User: The target is ephrin-A1, a ligand for Eph receptors, from the fish group Clupeocephala, and the sequence may cover just one domain. The binder is a nanobody.

Target: HLKIIASHVTKHSPSLLSLPSFLWDEFTVEVKINDYLDIICPHYTRGELPSQEAERYVLYMVEKEDYEVCKPHSFDQLRWECSRPFAAHAPERFSEKFQRFTPFTLGKEFKQGESYYYISKPLHHHGQECLRLKVDVVGPH

Starting nanobody: QVQLVESGGGLVQPGRSLRLSCAASGYDISYNIMAWYRQAPGKQRELVASITSIGTPGYADSVKGRFTISRDNGKNTVYLQMNSLKPEDTAVYYCNVKGRDYWGQGTQVTVSS

Folding the sequences together gives this model.
């Protein structure tokens, strides 16, 4: 399963969300500017299951229209890949910082009051066909 | 620590080919989406091609059919084969670990008669 953790810049006790395997609907999370959102990839103990049965996912950052049909429309929407389900010591982690301005050349800048959309698709046969995550960026108060 | 080193650029005539390489050190790229970007003078850096950990490529419309991205995870290296080069392909080409701020220094490609 994919797991979602939202945390503030200085916080270390974020809410942990597991996406249920039977839920095909969207999840919505609220983040504040400068919060982190961590997506935790599926992780298994060696020997827990055959490697070919382990879930692997591709994550896209998409437009609302793509999100509604759970299909990316461009190859540049590809954000992350969960491909190490038996990684030693810890699960793979994709971390997105919801900052208004970034010093990075091609970093994504996020605006308060806007929503951003992610979808996941299984990399192979095993995994949920469509998981959708809507992120509402709210301001600090 | 993490280094990406691009090579293989140069000055070539239109219609010719070049093969770019991106060798990574200090980071195992086997499990990451790798990408090539390019930046022409006075323009924004644009995505040219990407490749998933299992070898699925994607291309910008302007290079589709002419460029081929590939990877050799055993050598921790990504390649961009550029065929039928046009003056519009003139740019500095950069390798990147997608979703991370790991960039190489770039390699210049100039296509001119």
């Amino acid at each position: 399963h994919l797991k979602i953790i939202a945390s503030h810049v200085t916080k270390h006790s974020p809410s942990l969300l597991s996406l249920p395997s039977f839920l095909w609907d969207e999840f919505t999370v609220e983040v504040k500017i400068n919060d982190y959102l961590d997506i935790i990839c599926p992780h298994y103990t060696r020997g827990e299951l055959p490697s070919q049965e382990a879930e692997r996912y591709v994550l896209y950052m998409v437009e609302k229209e793509d999100y509604e049909v759970c299909k990316p429309h461009s190859f540049d929407q590809l954000r992350w890949e969960c491909s190490r389900p038996f990684a030693a010591h810890a699960p793979e982690r994709f971390s997105e910082k919801f900052q208004r301005f970034t010093p990075f050349t091609l970093g994504k800048e996020f605006k308060q009051g806007e929503s951003y959309y992610y979808i996941s698709k299984p990399l192979h046969h095993h995994g949920q066909e469509c998981l959708r995550l809507k992120v509402d960026v709210v301001g600090p108060h | 620590q993490v280094q990406l080193v691009e090579s293989g650029g140069g000055l070539v005539q239109p219609g010719r080919s070049l093969r770019l390489s991106c060798a990574a050190s200090g980071y195992d790229i086997s499990y990451n989406i790798m990408a090539w970007y390019r930046q022409a003078p006075g323009k924004q850096r644009e995505l040219v091609a990407s490749i998933t950990s299992i070898g699925t490529p994607g291309y910008a419309d302007s290079v589709k059919g002419r460029f081929t991205i590939s990877r050799d995870n055993g050598k921790n290296t990504v390649y961009l084969q550029m065929n039928s080069l046009k003056p519009e392909d003139t740019a500095v080409y950069y390798c990147n670990v997608k979703g991370r701020d790991y960039w190489g220094q770039g390699t210049q490609v100039t296509v001119s008669s």

What is the site like?

Expert: It mixes hydrophobic target residues, including F75, L78, W80 and L106, with polar and charged ones such as D76, E81, S83 and R84. The nanobody meets it with all three CDR loops and part of its framework. Numbering runs sequentially along each chain and follows no antibody scheme. All structures and binding changes here are computed predictions, with no measurement behind them.

User: The first trial swaps the nanobody's T52→I, in CDR2. What happens?

Expert: T52 only grazes the target's L78 and E81. With the swap, predicted binding is improved, and this design becomes the current lead. I52 packs against L78, probably because its larger, nonpolar side chain suits a leucine better than threonine does.

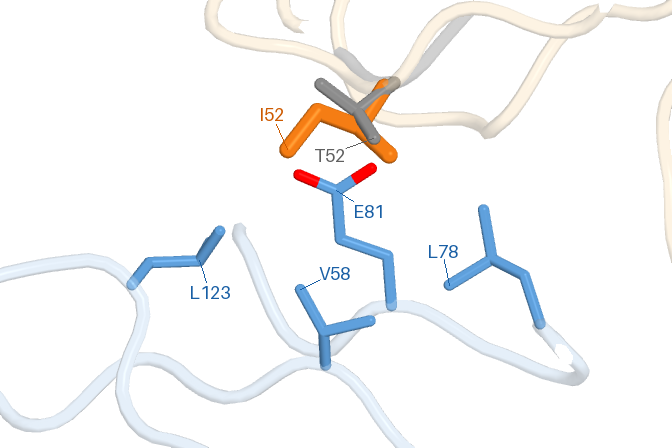
T52→I beside the target's V58, L78, E81 and L123, with the old side chain gray, the new one orange and target residues blue. Each close-up shows one of several predicted models, with close polar atoms joined by dashes; the description keeps to bonds found in a majority of the models.

User: What about G58→S, also in CDR2?

Expert: G58 lies at the edge of the target's F75. Predicted affinity decreases, so the current lead stays. S58 does rest against F75, but the nanobody's R45 loses contact with the target's T105. Glycine may allow a backbone shape or close approach that a side chain disturbs.

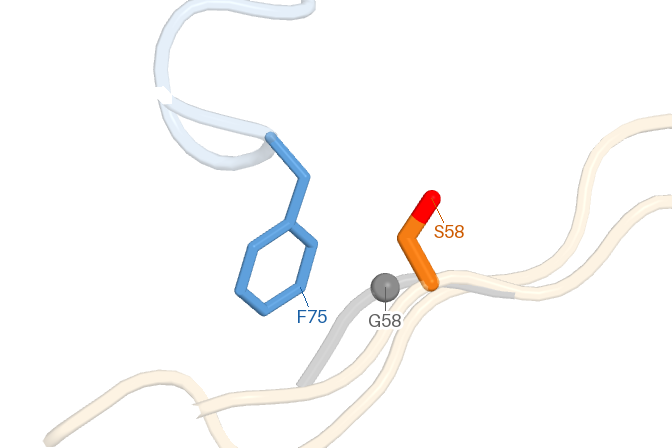
G58→S next to the target's F75.

User: And K98→P in CDR3?

Expert: K98 makes only glancing contact with the target's D76 and L78. Predicted binding is sharply reduced, and the swap is dropped. No reliable binding pose emerges. Proline restricts the backbone and lacks an amide hydrogen, so it may distort the base of CDR3.

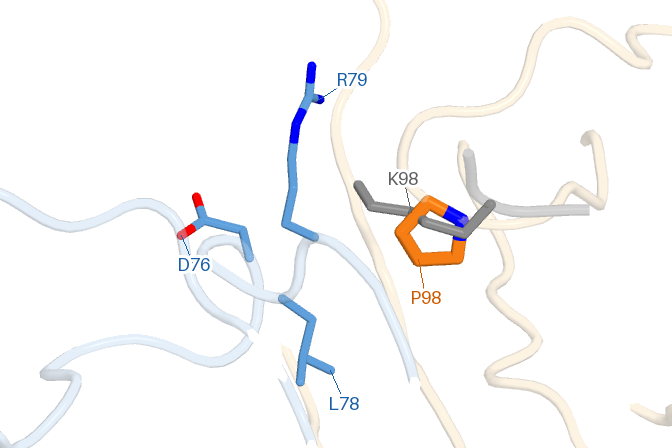
K98→P with the target's D76, L78 and R79.

User: How does Y59→P in CDR2 fare?

Expert: Y59 just brushes the target's F75. The modelled interaction gets weaker, so tyrosine stays. P59 makes no consistent target contact, and the nanobody's L47 and S50 both come off F75. That suggests position 59 helps hold its neighbours in place.

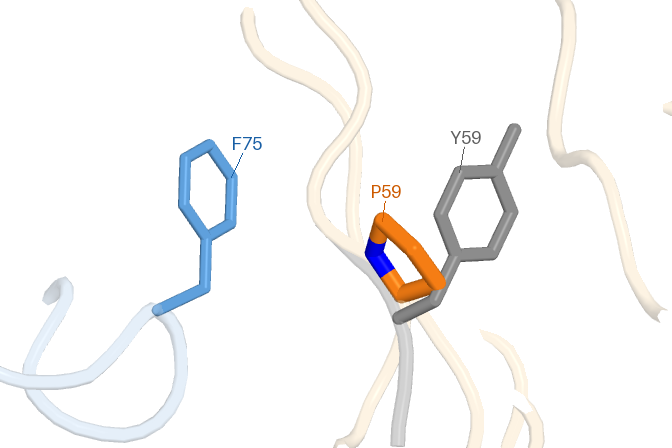
Y59→P near the target's F75.

User: What does I52→Y do?

Expert: I52 sits against the target's L78. Predicted affinity falls, and isoleucine is kept. Y52 reaches the target's V58 and E81 as well as L78, but contacts change elsewhere. The nanobody's N32 meets W80, while its Y37 and R45 form hydrogen bonds to D76 and the L106 backbone. Its Y31 loses a backbone hydrogen bond to S83, Y37 leaves L106, and R45 leaves T105. The ring seems to fit only by unsettling the wider interface.

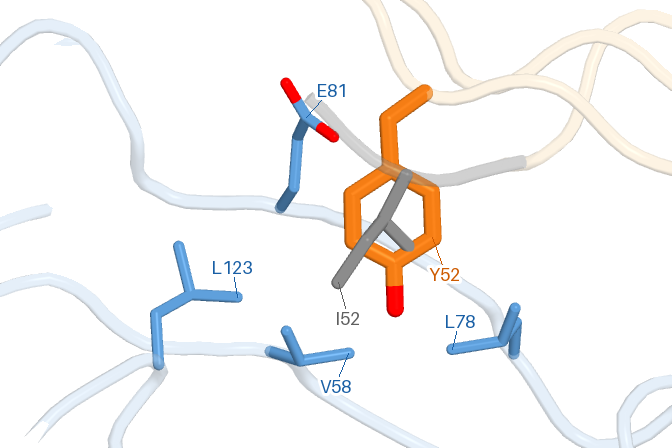
I52→Y among the target's V58, L78, E81 and L123.

User: In CDR1, what about Y31→I?

Expert: Y31 lies against the target's S83 and R84, and its backbone hydrogen-bonds to S83. Predicted binding is reduced, leaving the current lead in place. I31 keeps only the R84 contact, although the nanobody's S53 picks up a hydrogen bond to S83. A branched side chain may cover this patch less well than a flat ring.

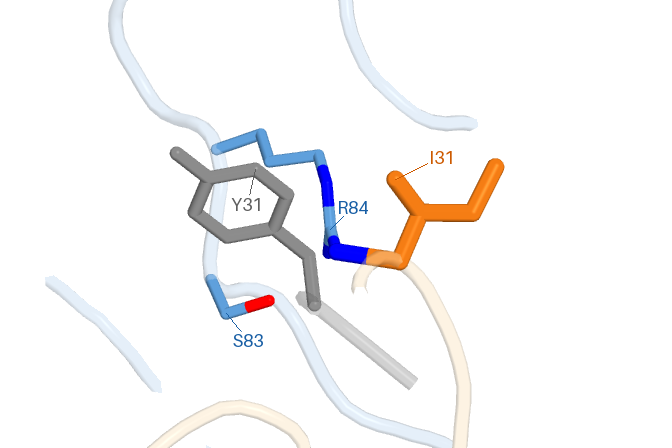
Y31→I with the target's S83 and R84.

User: And I52→W?

Expert: This again replaces the isoleucine on the target's L78. The modelled interaction weakens, and the swap is set aside. W52 touches the target's V58, L78, E81 and L123, but the nanobody shifts position. As with tyrosine, its Y37 trades L106 for D76, R45 trades T105 for the L106 backbone, and Y31 loses its bond to S83. Both rings appear too bulky for the original fit.

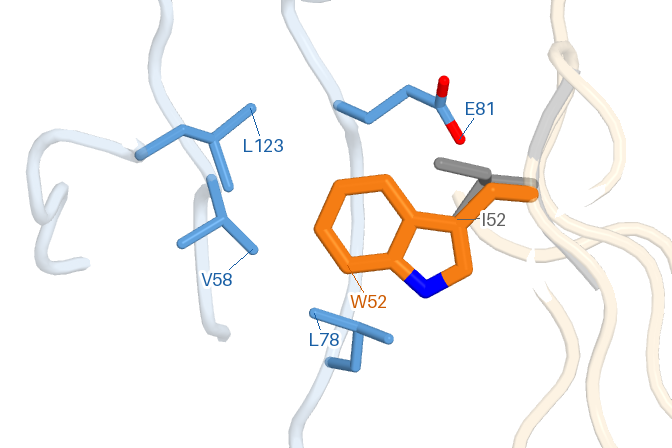
I52→W with the target's V58, L78, E81 and L123, the old binder laid onto the new pose.

User: What comes of D101→E in CDR3?

Expert: D101 rests against the target's F104. Predicted binding is essentially unchanged, so the current lead keeps aspartate. The longer E101 retains F104 and reaches the target's T105, hydrogen-bonding to its side chain and backbone. The nanobody's R45 loses T105, so gain and loss may cancel.

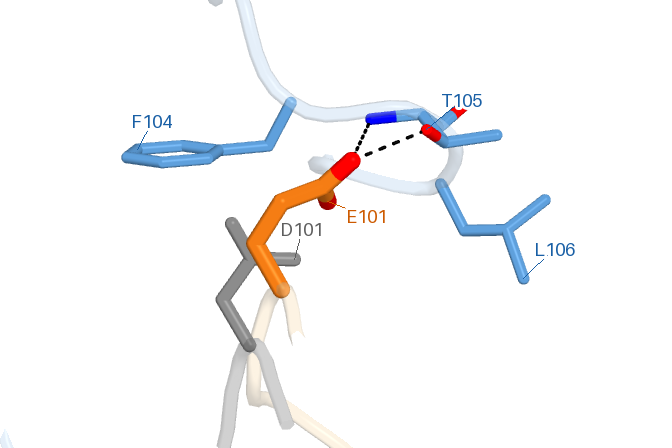
D101→E beside the target's F104, T105 and L106.

User: How about G58→R?

Expert: G58 has only its faint contact with the target's F75. Predicted affinity drops steeply, and glycine stays. The complex has no dependable pose from which to read contacts. Together with the serine result, this suggests little tolerance for a side chain here, especially a long, charged one.

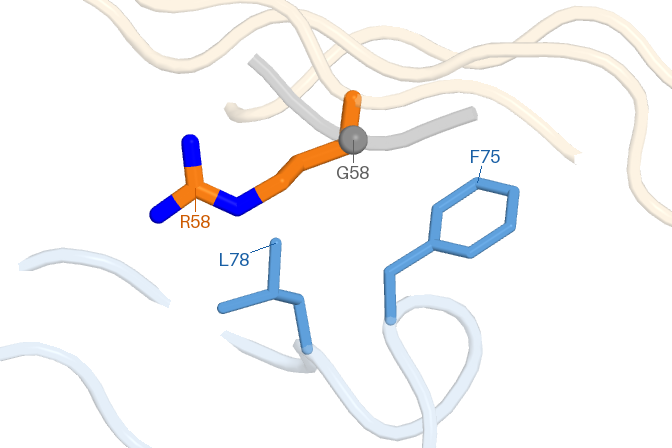
G58→R with the target's F75 and L78.

User: What happens with I33→F in CDR1?

Expert: I33 nestles against the target's L78, W80 and E81. Predicted affinity holds about level, and the swap is not carried forward. F33 contacts L78, R79 and W80, with a backbone hydrogen bond to E81, and the nanobody's K98 now meets W80. Either hydrophobic side chain seems able to cover this patch.

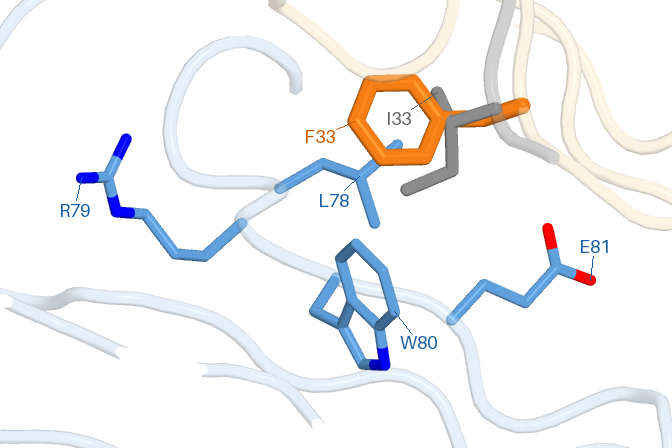
I33→F with the target's L78, R79, W80 and E81.

User: And Y31→L?

Expert: Y31 still contacts the target's S83 and R84, with its backbone bonded to S83. The modelled interaction gets weaker, so tyrosine remains. L31 preserves the hydrogen bond and the R84 contact but no longer packs against S83. Like isoleucine, leucine probably lacks the broad face that suits this spot.

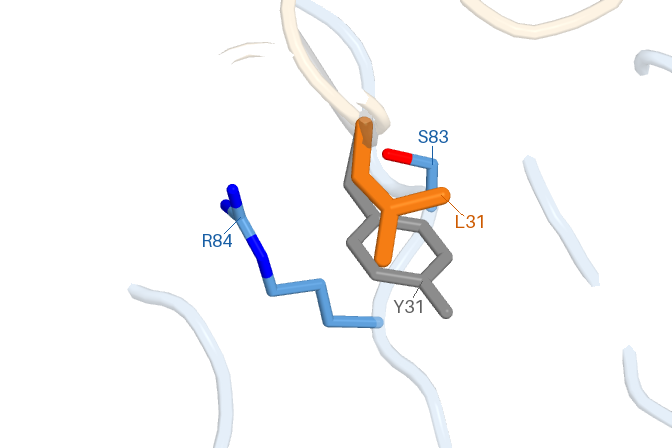
Y31→L beside the target's S83 and R84.

User: What about its neighbour, N32→D?

Expert: N32 scarcely reaches the target's E81. Predicted affinity increases greatly, and this design, which also carries I52, becomes the current lead. D32 forms a salt bridge with the target's R84, and the nanobody's Y27 hydrogen-bonds to the same arginine. In CDR3, R100 gains a salt bridge to the target's E92 and contact with F94. The nanobody gives up Y31's bond to S83, R45's contact with T105 and D101's with F104. Pairing a negative charge with R84 likely anchors CDR1 and outweighs those losses.

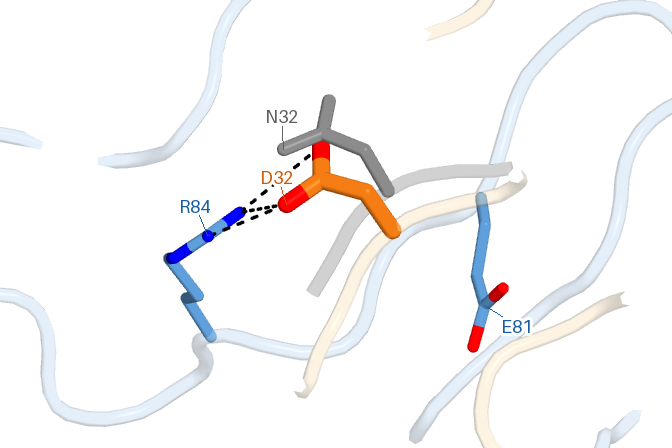
N32→D with the target's E81 and R84.

User: What does R100→W do in CDR3?

Expert: R100 pairs with the target's E92 and lies against F94, though it is also near the like-charged R84. Predicted binding is reduced, so arginine is retained. W100 finds no stable target contact. The nanobody's D101 regains F104, but its R45 loses L106. The E92 salt bridge and F94 packing appear worth more than relief from any repulsion.

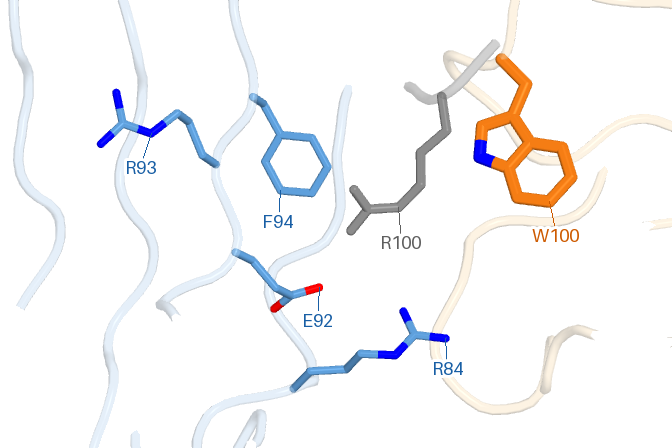
R100→W with the target's R84, E92, R93 and F94.

User: And D32→G?

Expert: D32 holds the salt bridge to the target's R84. The modelled interaction gets much weaker, and aspartate stays. G32 merely skims the target's E81 and S83. The nanobody's Y27 and D28 backbone lose their hydrogen bonds to R84, and its Y31 leaves S83, while K98 gains a bond to the target's L78 backbone. This supports the idea that D32 organizes CDR1 around R84, though glycine may also loosen the loop.

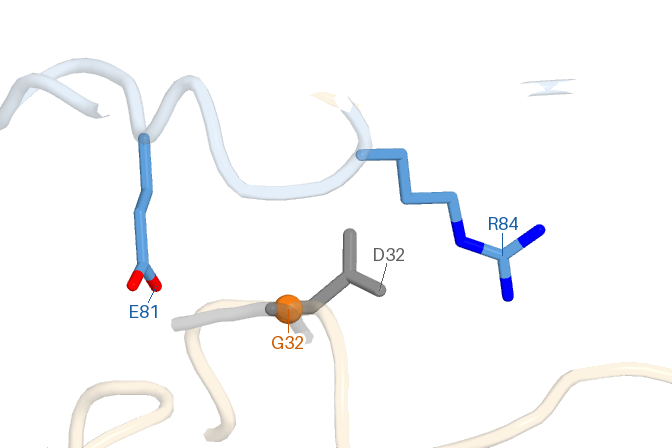
D32→G with the target's E81 and R84.

User: How does Y31→F fare?

Expert: In the current lead, Y31 packs against the target's S83 and R84. There is no real change in predicted binding, so the current lead stands. F31 makes the same contacts, which suggests that the ring matters and the hydroxyl adds little.

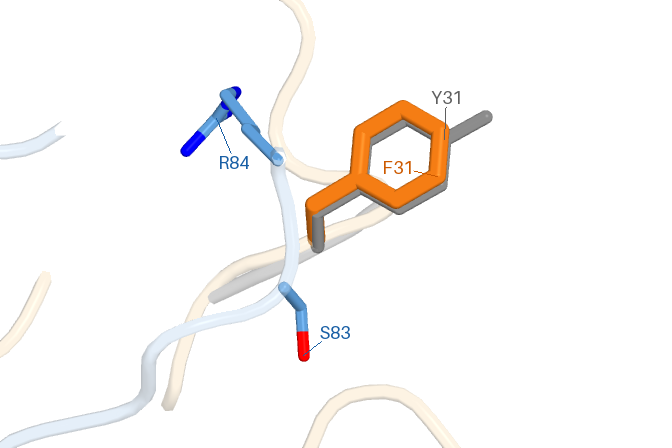
Y31→F next to the target's S83 and R84.

User: What about I33→K?

Expert: I33 covers the target's L78, W80 and E81. Predicted affinity decreases sharply, and the swap is discarded. No trustworthy pose is found. Despite the nearby acidic E81, lysine would probably bury a charge against L78 and W80, where isoleucine and phenylalanine both fit.

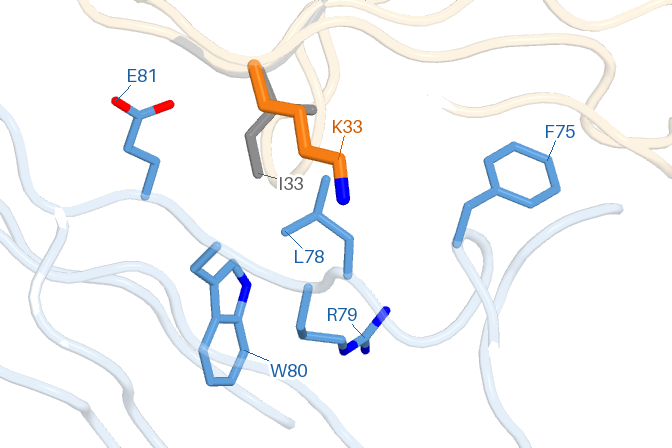
I33→K with the target's F75, L78, R79, W80 and E81, the variant laid onto the earlier design's pose.

User: And Y59→G?

Expert: Y59 has only marginal contact with the target's F75. Predicted binding is reduced, so tyrosine is kept. G59 grazes F75 just as lightly, and the contacts do not explain the loss. Since proline also lowers predicted affinity, tyrosine may support the nanobody's own structure here.

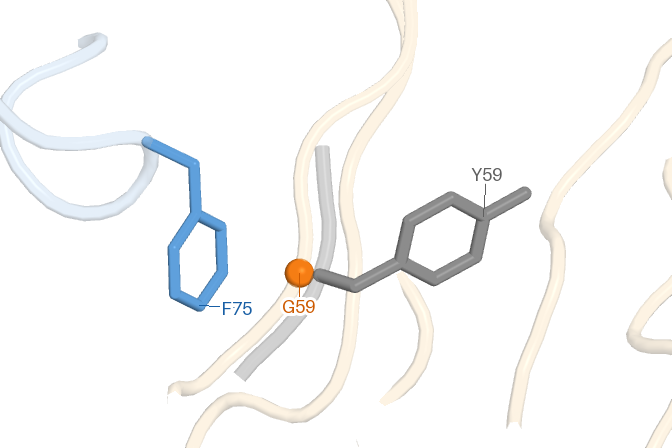
Y59→G near the target's F75.

User: What happens with Y31→E?

Expert: Y31 presents its ring to the target's S83 and R84. The modelled interaction becomes far weaker, and the current lead is unchanged. E31 touches both residues and adds a backbone hydrogen bond to S83, so the contacts alone do not account for this. Losing the ring may be compounded by placing another negative charge near the nanobody's D28 and D32.

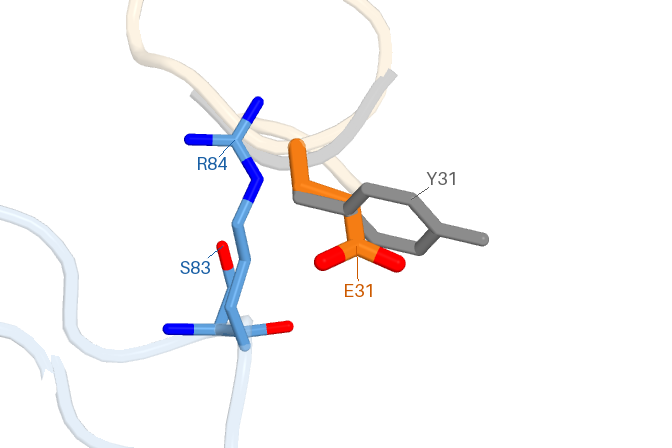
Y31→E with the target's S83 and R84.

User: Which design is best overall?

Expert: The one carrying T52→I and N32→D. Its predicted binding is greatly improved over the start, and its interface is modelled with confidence.

Final nanobody: QVQLVESGGGLVQPGRSLRLSCAASGYDISYDIMAWYRQAPGKQRELVASIISIGTPGYADSVKGRFTISRDNGKNTVYLQMNSLKPEDTAVYYCNVKGRDYWGQGTQVTVSS

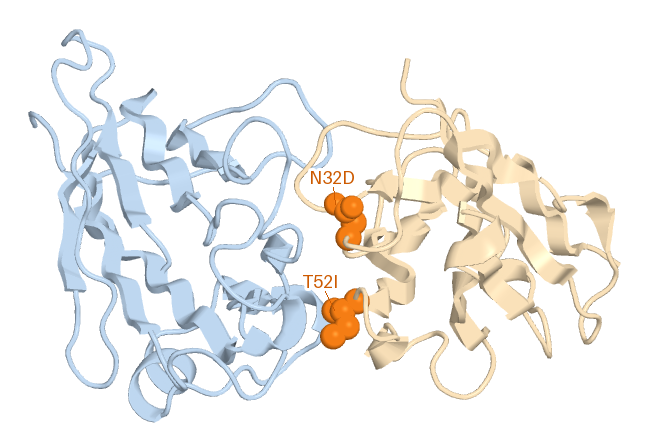
The whole final complex, with the target pale blue, the binder pale orange and the side chains that differ from the start as orange spheres.

User: So what does this target want from a binder?

Expert: The predictions favor a charged anchor beside well-fitted hydrophobic packing. The target's R84 is best met by aspartate at nanobody position 32, supported by hydrogen bonds from Y27 and the D28 backbone. An aromatic ring at 31, tyrosine or phenylalanine, covers the target's S83 and R84, and arginine at 100 suits its E92 and F94.

The patch around the target's L78 and W80 favors isoleucine or phenylalanine at nanobody position 33, with a medium-sized hydrophobic residue, isoleucine, at 52. Other contacts come from positions the trials leave untested: the nanobody's S53 bonds to E81, I54 meets L123, L47, S50 and A60 lie against F75, and Y37, R45 and W103 gather around L106. Position 101 accepts either acidic residue.

The predictions also favor keeping the nanobody's G58, Y59 and K98, although they hardly touch the target. They argue against proline at 59 or 98, large rings at 52, lysine at 33, glycine at 32, tryptophan at 100, and aliphatic or acidic residues at 31. Extra contacts alone do not ensure higher predicted affinity, particularly when they disturb the rest of the interface.